Student: The target is an OmpR/PhoB-type domain-containing protein from Chloroflexota, possibly just one domain of it.

Target sequence: MPEAFQPGTSPAGRLVLDPLSRRVWVAGTEVNPALSVPQFRLLEALYNHRGSVVARQDLVVAVWGDEEATGVSEQALDALVRRLRDRLAGLDRSHDYLLTVRGYGLRLDNPPARS

Starting nanobody, numbered sequentially along the chain: QVQLVESGGGLVQVGGSLRLSCVVSGSISSLGTMGWYRQAPGKRREMVADIFSNGDTEYAGSVKGRFTISRDNAKKTSYLQMNNVKPEDTGVYYCRLGQLRNYWGQGTQVTVSS

Folding the sequences together gives this model.
Amino acid sequence: MPEAFQPGTSPAGRLVLDPLSRRVWVAGTEVNPALSVPQFRLLEALYNHRGSVVARQDLVVAVWGDEEATGVSEQALDALVRRLRDRLAGLDRSHDYLLTVRGYGLRLDNPPARS
Amino acid sequence: QVQLVESGGGLVQVGGSLRLSCVVSGSISSLGTMGWYRQAPGKRREMVADIFSNGDTEYAGSVKGRFTISRDNAKKTSYLQMNNVKPEDTGVYYCRLGQLRNYWGQGTQVTVSS
Repeated sequence: MPEAFQPGTSPAGRLVLDPLSRRVWVAGTEVNPALSVPQFRLLEALYNHRGSVVARQDLVVAVWGDEEATGVSEQALDALVRRLRDRLAGLDRSHDYLLTVRGYGLRLDNPPARS
Repeated sequence: QVQLVESGGGLVQVGGSLRLSCVVSGSISSLGTMGWYRQAPGKRREMVADIFSNGDTEYAGSVKGRFTISRDNAKKTSYLQMNNVKPEDTGVYYCRLGQLRNYWGQGTQVTVSS
């Protein structure tokens, strides 16, 4: 676990993202190989909103940028979400971190780290 | 565009107190996570404190119990109250806004002297 990046005694979420090193841990295991740039941007946007719903169009902007967002198909975002979900599930099969909120967007469901 | 402006840095004596402020300006639909990082000479920038949109806080172990982060969403401002400062707290303090992307301020110097 990357204890050097954690606040010493405070419970952290089961998923940890460090925006400086762009490293990610799930249930104490570092994601390796690293997430692709699009996967990281998607996860970071959700992580920064700590469980609030992020609209699909905002996620497209977060991943591909303002200028390219208008050309991104619905299928492109869905494929990226599926790939990110698979990466996270490979490290923690007990929890689905990416929740779809039908008609609105996605949110990160980041439970507390296990004792 | 989104700009972050820090204030409140300066010289403080060991054991003293200092309060940093960070005001977010520009067009932004939501604030997300607000935070403070610091960088001492010759070291990497490190997390100091984060305050999440739901009010939860996280602190680096080295500052827990001495520093308090807070936010005023109406003023788009975060605050870092630094109490009982130590020489190790010397560095440039950067505010961060974690939204769809990360936004950073230009930094404010805090120098702890005996």

All structures and outcomes here are computed predictions, untested by experiment.

What is the expected affinity change for G98L?

Tutor: A large predicted decrease. The binder's G98, in CDR3, only grazes the target's N48, and with leucine there is no reliable binding pose. There may be no room for a side chain, or the loop may need glycine's flexibility.

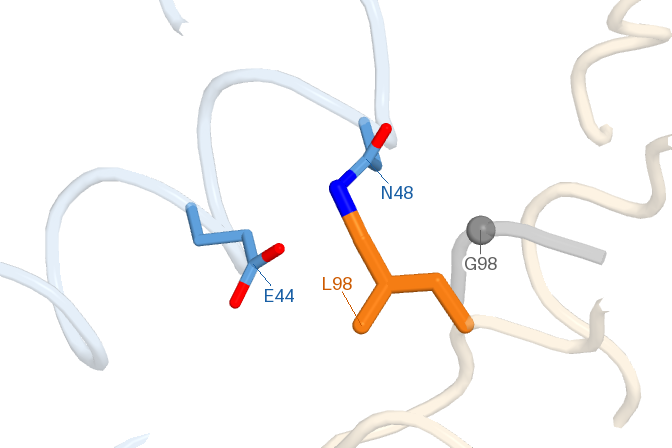
Close-up of G98L near target E44 and N48, with the old side chain gray, the new one orange and target residues blue. The close-ups each come from a single predicted structure, whose polar contacts are dashed; only those that persist from model to model count as bonds in the text.

Student: Would G32P make a stronger or a weaker candidate?

Tutor: Much weaker, the predictions suggest. G32 in CDR1 lightly touches target N48 and H49, and the proline variant has no dependable pose. Its ring may distort the backbone next door, where binder T33 hydrogen-bonds to N48.

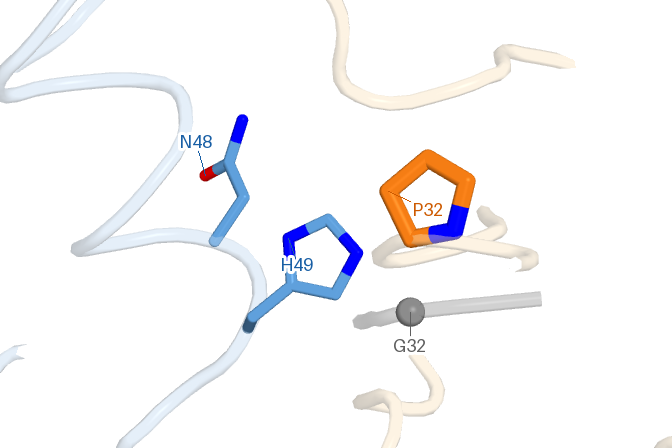
Close-up of G32P with target N48 and H49.

Student: Would G98I bind more weakly than the current lead, or more strongly?

Tutor: Far more weakly, by prediction. As with leucine, a light touch on target N48 gives way to an uncertain pose, so this CDR3 position seems intolerant of bulk.

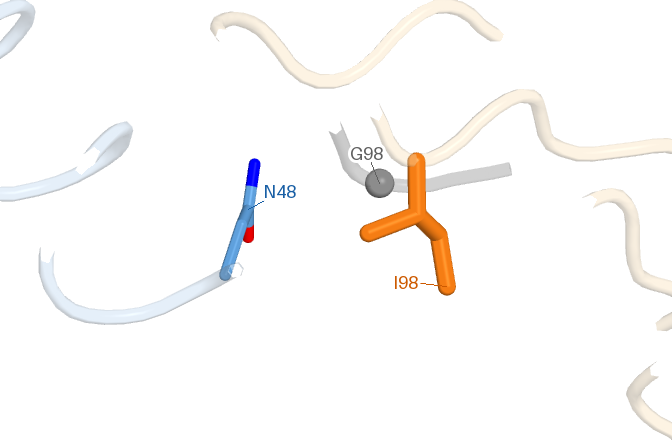
Close-up of G98I with target N48.

Student: Can I order Q99N+L100F without worrying about losing binding?

Tutor: Yes, predicted binding improves, and this becomes the current lead. In CDR3, N99 keeps the backbone hydrogen bond to target N48. L100 rested against target D58 and A62, while F100 also reaches A45, H49 and V54. In CDR2, binder F52 and E58 gain contact with target Y47, and binder D56 with R50. The aromatic ring plausibly fills its patch better, though the two changes aren't separated.

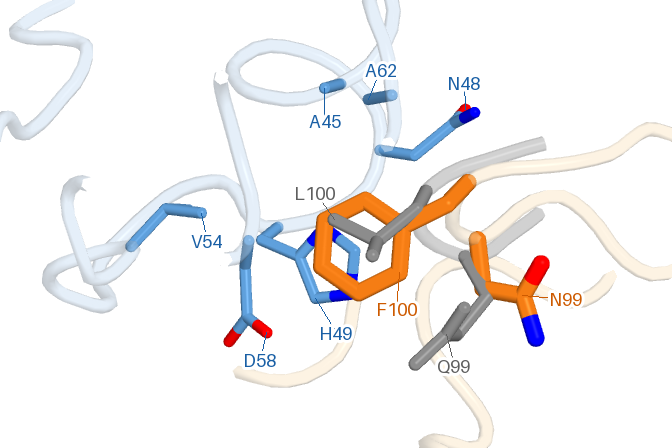
Close-up of Q99N+L100F with target A45, N48, H49, V54, D58 and A62.

Student: How is affinity expected to change with D56E+F100L?

Tutor: It is expected to fall. Leucine retreats to target D58 and A62, giving up the ring's wider reach. The longer E56 loses aspartate's contact with target R50 despite having the same charge, and binder E58 loses its hydrogen bond to Y47. Either change could be responsible.

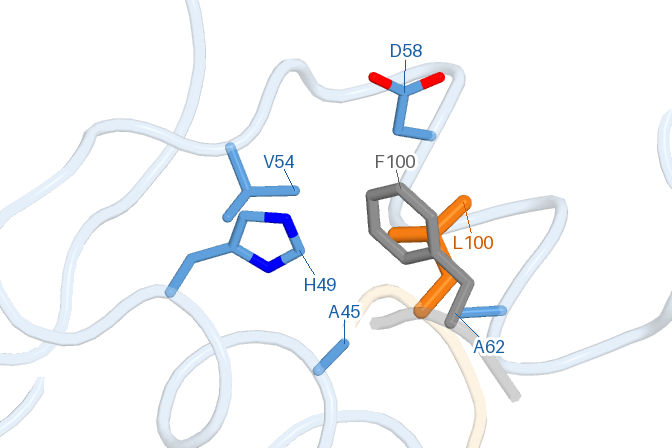
Close-up of F100L with target A45, H49, V54, D58 and A62.

Student: Is G98P+F100I a stronger or a weaker candidate?

Tutor: A far weaker one in the modelling. No trustworthy pose emerges to compare with G98's touch on target N48 or F100's broad packing. Earlier replacements make the loss of G98 a suspect, but removing the ring may contribute.

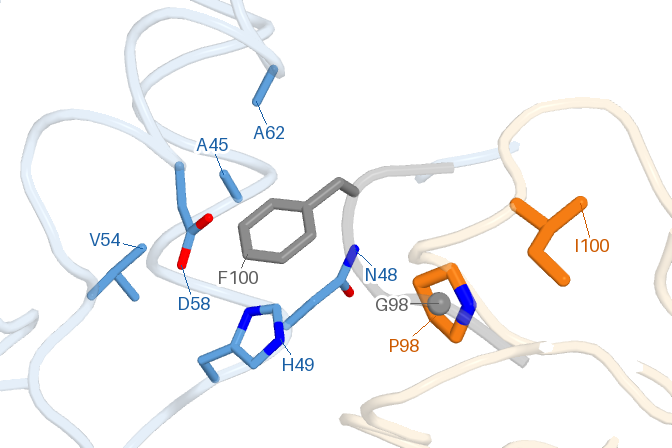
Close-up of G98P+F100I laid onto the earlier design's pose, with target A45, N48, H49, V54, D58 and A62.

Student: Would S53W+N99S bind more weakly or more strongly than the current lead?

Tutor: More weakly, according to the prediction. S53 in CDR2 hydrogen-bonds to the backbone of target R50, whereas tryptophan finds no lasting contact. S99 keeps the backbone bond to target N48, but binder F100 slips off A45. The cost could come from either loop.

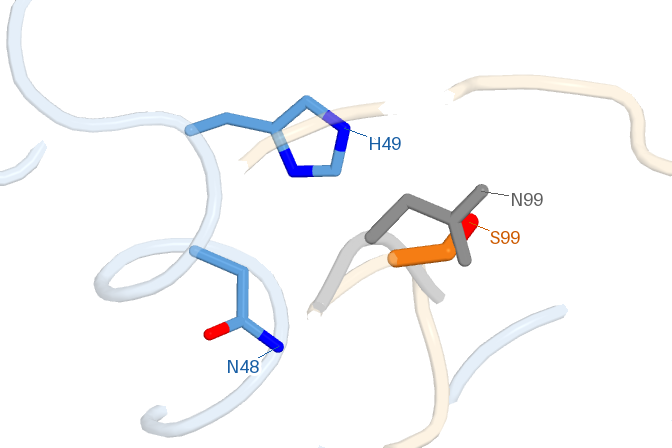
Close-up of N99S with target N48 and H49.

Student: Could I order R96I without risking binding?

Tutor: No, predicted binding drops sharply. R96, at the base of CDR3, lies against target P19, and isoleucine leaves no convincing pose. A short, branched side chain may be a poor substitute for arginine's long reach and polar tip.

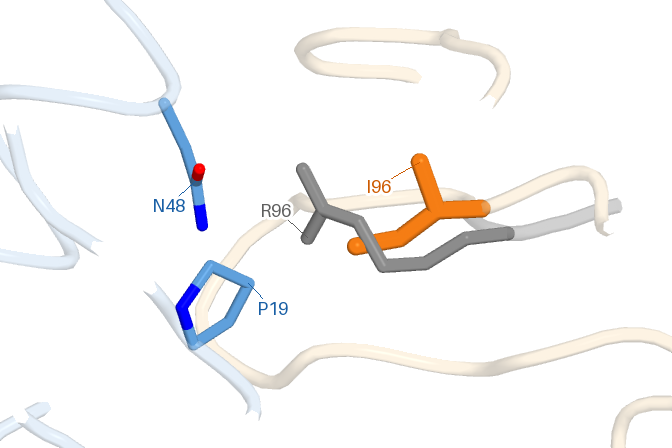
Close-up of R96I with target P19 and N48.

Student: What affinity change is expected from D56Q+R96Y?

Tutor: None to speak of is predicted, so the current lead stays. Y96 still packs against target P19, while Q56 only skims A12 and R50, where aspartate packed on R50. Binder T33 trades a hydrogen bond to N48's backbone for another to that residue, and binder E58 loses its bonds to Y47 and R50. Arginine seems replaceable at 96, at least in this pairing.

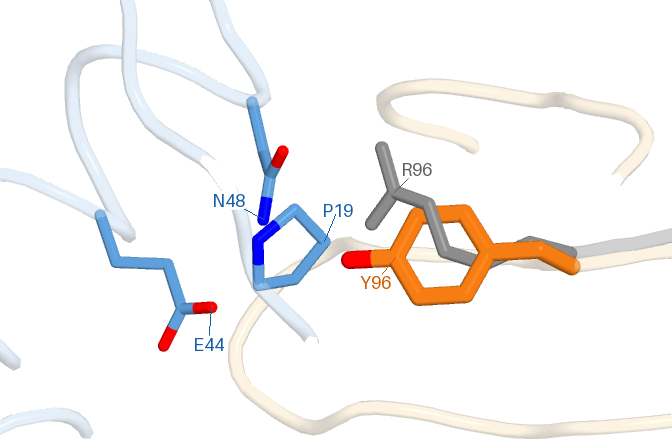
Close-up of R96Y with target P19, E44 and N48.

Student: Does R96W make a stronger candidate or a weaker one?

Tutor: Much weaker, as modelled. Tryptophan keeps the contact with target P19. Binder E58 gains target S10 but loses its bond to Y47, and binder D56 leaves R50. The contacts don't fully explain so large a drop; perhaps the double ring is too bulky where tyrosine fits.

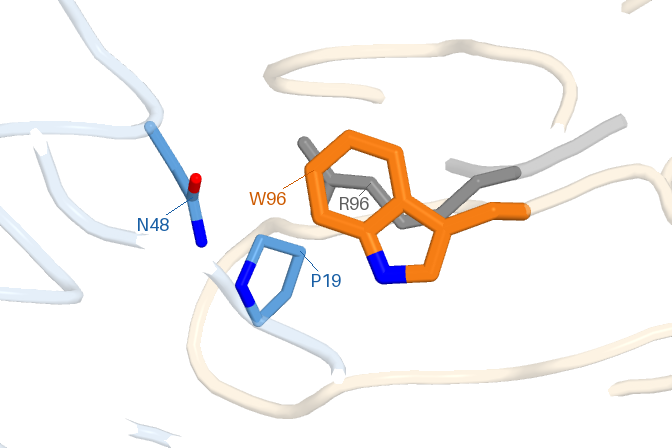
Close-up of R96W with target P19 and N48.

Student: Would T33V bind more weakly than the current lead, or more strongly?

Tutor: More strongly, by prediction, and it becomes the current lead. This CDR1 residue keeps its packing and backbone-to-backbone bond with target N48. Threonine's additional hydrogen bond goes, as does binder S53's bond to R50, so the contacts don't explain the gain. Valine has a similar shape and may be easier to bury without a hydroxyl.

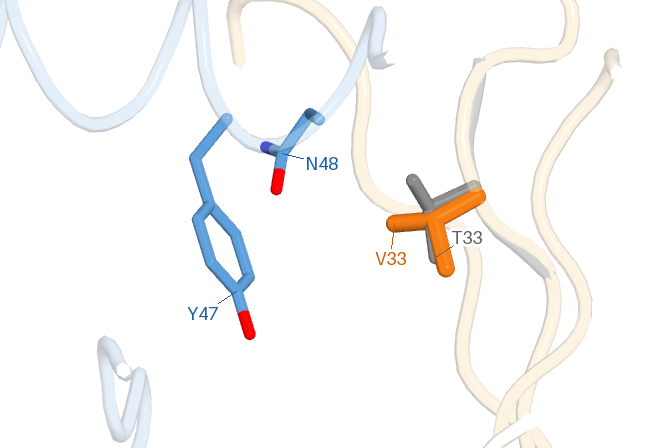
Close-up of T33V with target Y47 and N48.

Student: Can I order G32H+F52Y and count on keeping binding?

Tutor: No, a steep loss is predicted. H32 packs against and hydrogen-bonds to target H49, which glycine hardly touched, while Y52 keeps R50 but loses Y47. The pose shifts: binder Y37 gains P19, but binder S30 loses its bond to H49, V33 its backbone bond to N48, and N54 its contact with G51. The new contacts seem to come at the expense of the existing fit.

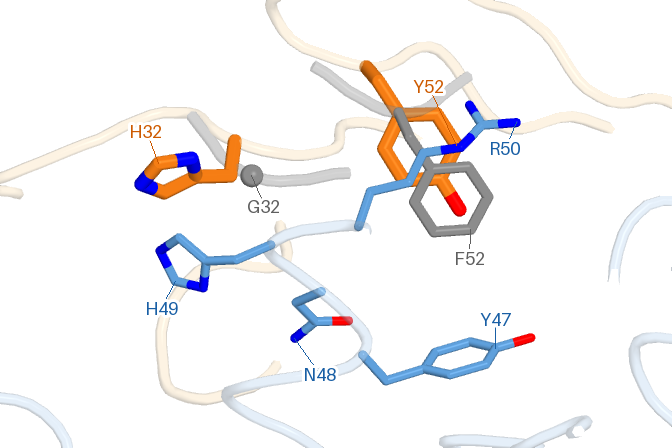
Close-up of G32H+F52Y with target Y47, N48, H49 and R50.

Student: What is the expected effect of T57I on affinity?

Tutor: Essentially none is predicted, and it isn't carried forward. Neither threonine nor isoleucine at this CDR2 position holds a contact with the target, which probably explains the indifference.

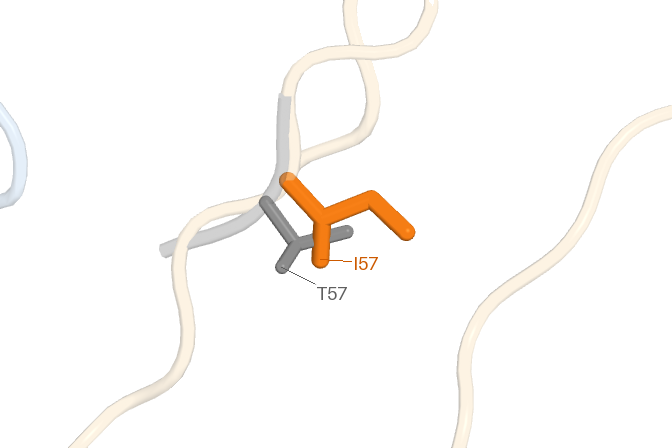
Close-up of T57I, with no target residue near enough to be drawn.

Student: Would S53N+E58G be a stronger or a weaker candidate?

Tutor: Stronger, the predictions say, making it the current lead. Binder S53 brushed target R50 and S52, and asparagine brushes only S52. Binder E58 packed on A12 and formed a salt bridge with R50, whereas glycine just grazes S10, P11 and A12. Binder F52 gains A12 as N54 loses its packing on G51. Removing glutamate may let that target loop settle closer, but neither change is tested alone.

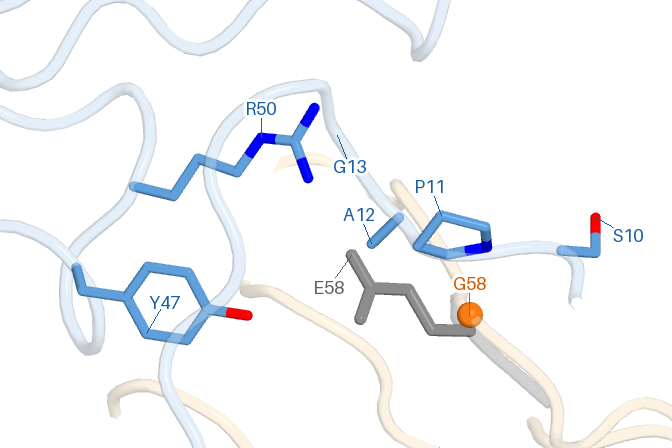
Close-up of E58G with target S10, P11, A12, G13, Y47 and R50.

Student: Against the current lead, would G58L+N102D bind more weakly or more strongly?

Tutor: More weakly, in the prediction. In CDR3, N102 hydrogen-bonds to target E44, and aspartate instead puts like charges together. L58 packs on target P7 and A12, and the pose shifts. Binder M47, D56 and T57 pick up target F5, S10 and T9, respectively, but binder F52 loses A12, and Y59 and K64 lose S10. Both repulsion and crowding are plausible causes.

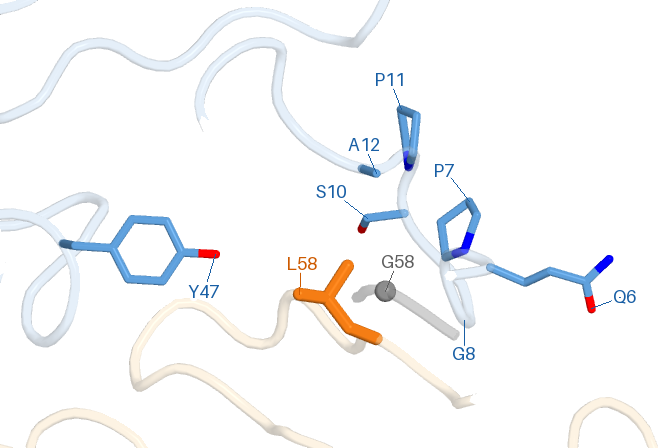
Close-up of G58L with target Q6, P7, G8, S10, P11, A12 and Y47.

Student: Is F52S+Y59V safe to order without losing binding?

Tutor: No, binding is expected to fall heavily. Binder F52 spans target A12, Y47 and R50, while serine scarcely reaches R50. Binder D56 loses its packing and salt bridge with R50, and K64 leaves S10, although F100 gains A62. V59 keeps tyrosine's backbone bond to target S10, so the missing ring at 52 is the likelier cause, though it isn't isolated.

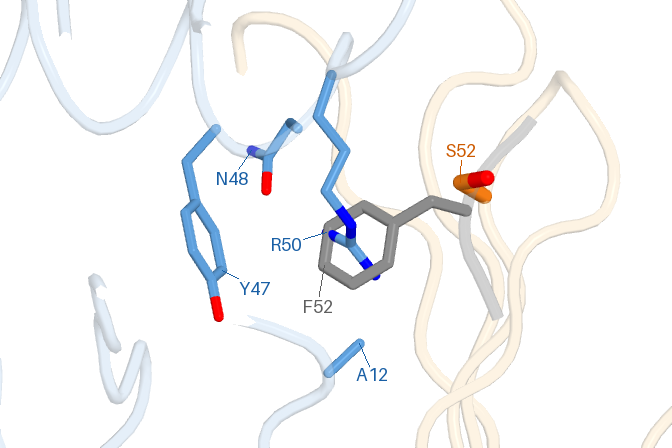
Close-up of F52S with target A12, Y47, N48 and R50.

Student: What affinity change should I expect from N54H?

Tutor: No real change is predicted, so the current lead stands. N54 in CDR2 just brushes target R50 and G51. Histidine packs on G51 and hydrogen-bonds to its backbone and to target S52. These bonds may merely replace ones to water.

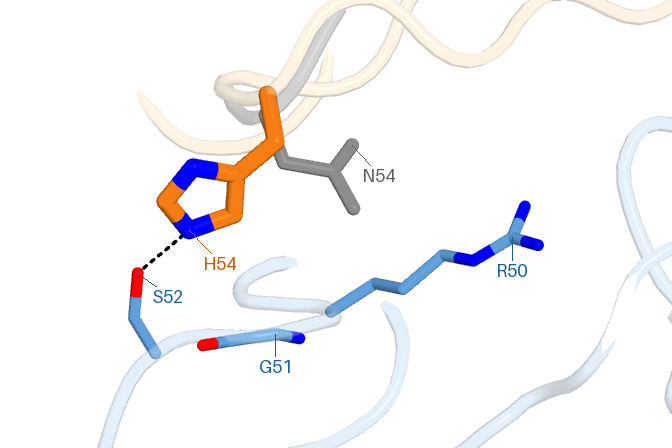
Close-up of N54H with target R50, G51 and S52.

Student: Would N54D+F100L be a stronger candidate or a weaker one?

Tutor: Weaker, as predicted here. Binder D54 keeps only a faint touch on target R50. L100 contacts target H49, D58 and A62 but misses A45 and V54, which phenylalanine covers. Both variants that restore leucine fare worse, pointing to the ring, although each carries a second change.

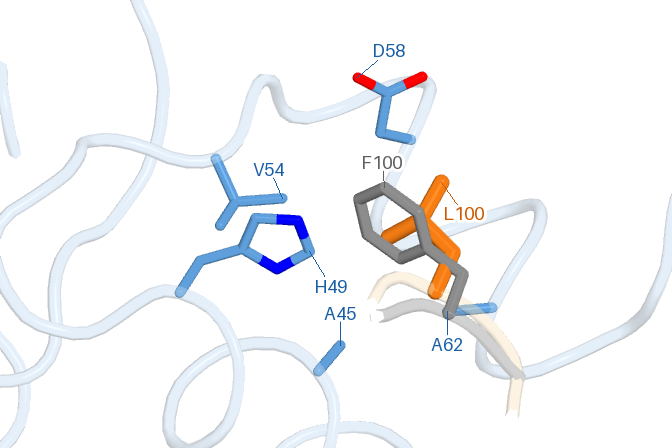
Close-up of F100L with target A45, H49, V54, D58 and A62.

Student: Which design is best overall?

Tutor: The one carrying T33V+S53N+E58G+Q99N+L100F. It is predicted to bind far better than the start, with a confidently modelled interface.

Final sequence: QVQLVESGGGLVQVGGSLRLSCVVSGSISSLGVMGWYRQAPGKRREMVADIFNNGDTGYAGSVKGRFTISRDNAKKTSYLQMNNVKPEDTGVYYCRLGNFRNYWGQGTQVTVSS

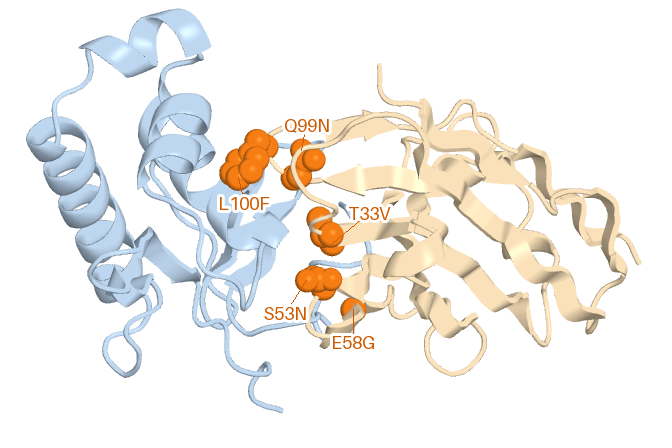
The whole final complex, with the target pale blue, the binder pale orange and side chains that differ from the start as orange spheres.

Student: What does this target want from a binder?

Tutor: The predictions favor a binder anchored on target N48, with backbone hydrogen bonds from positions 33 and 99, and valine preferred to threonine at 33. They favor phenylalanine at 100, over target A45, H49, V54 and D58, and at 52, against A12, Y47 and R50.

Around that core, binder D56 pairs with target R50, neutral N102 bonds to E44, S30 to H49, and Y59's backbone to S10. Binder R96 meets P19 and N48, while framework Y37, R45 and W104 pack on target L20.

The predictions favor keeping glycine at binder positions 32 and 98, and glycine at 58 alongside N53. They argue against isoleucine or tryptophan at 96 and, less firmly because the changes came in pairs, against shrinking either phenylalanine or placing a negative charge beside target E44. Extra contacts alone are a poor guide, especially when they displace the existing pose.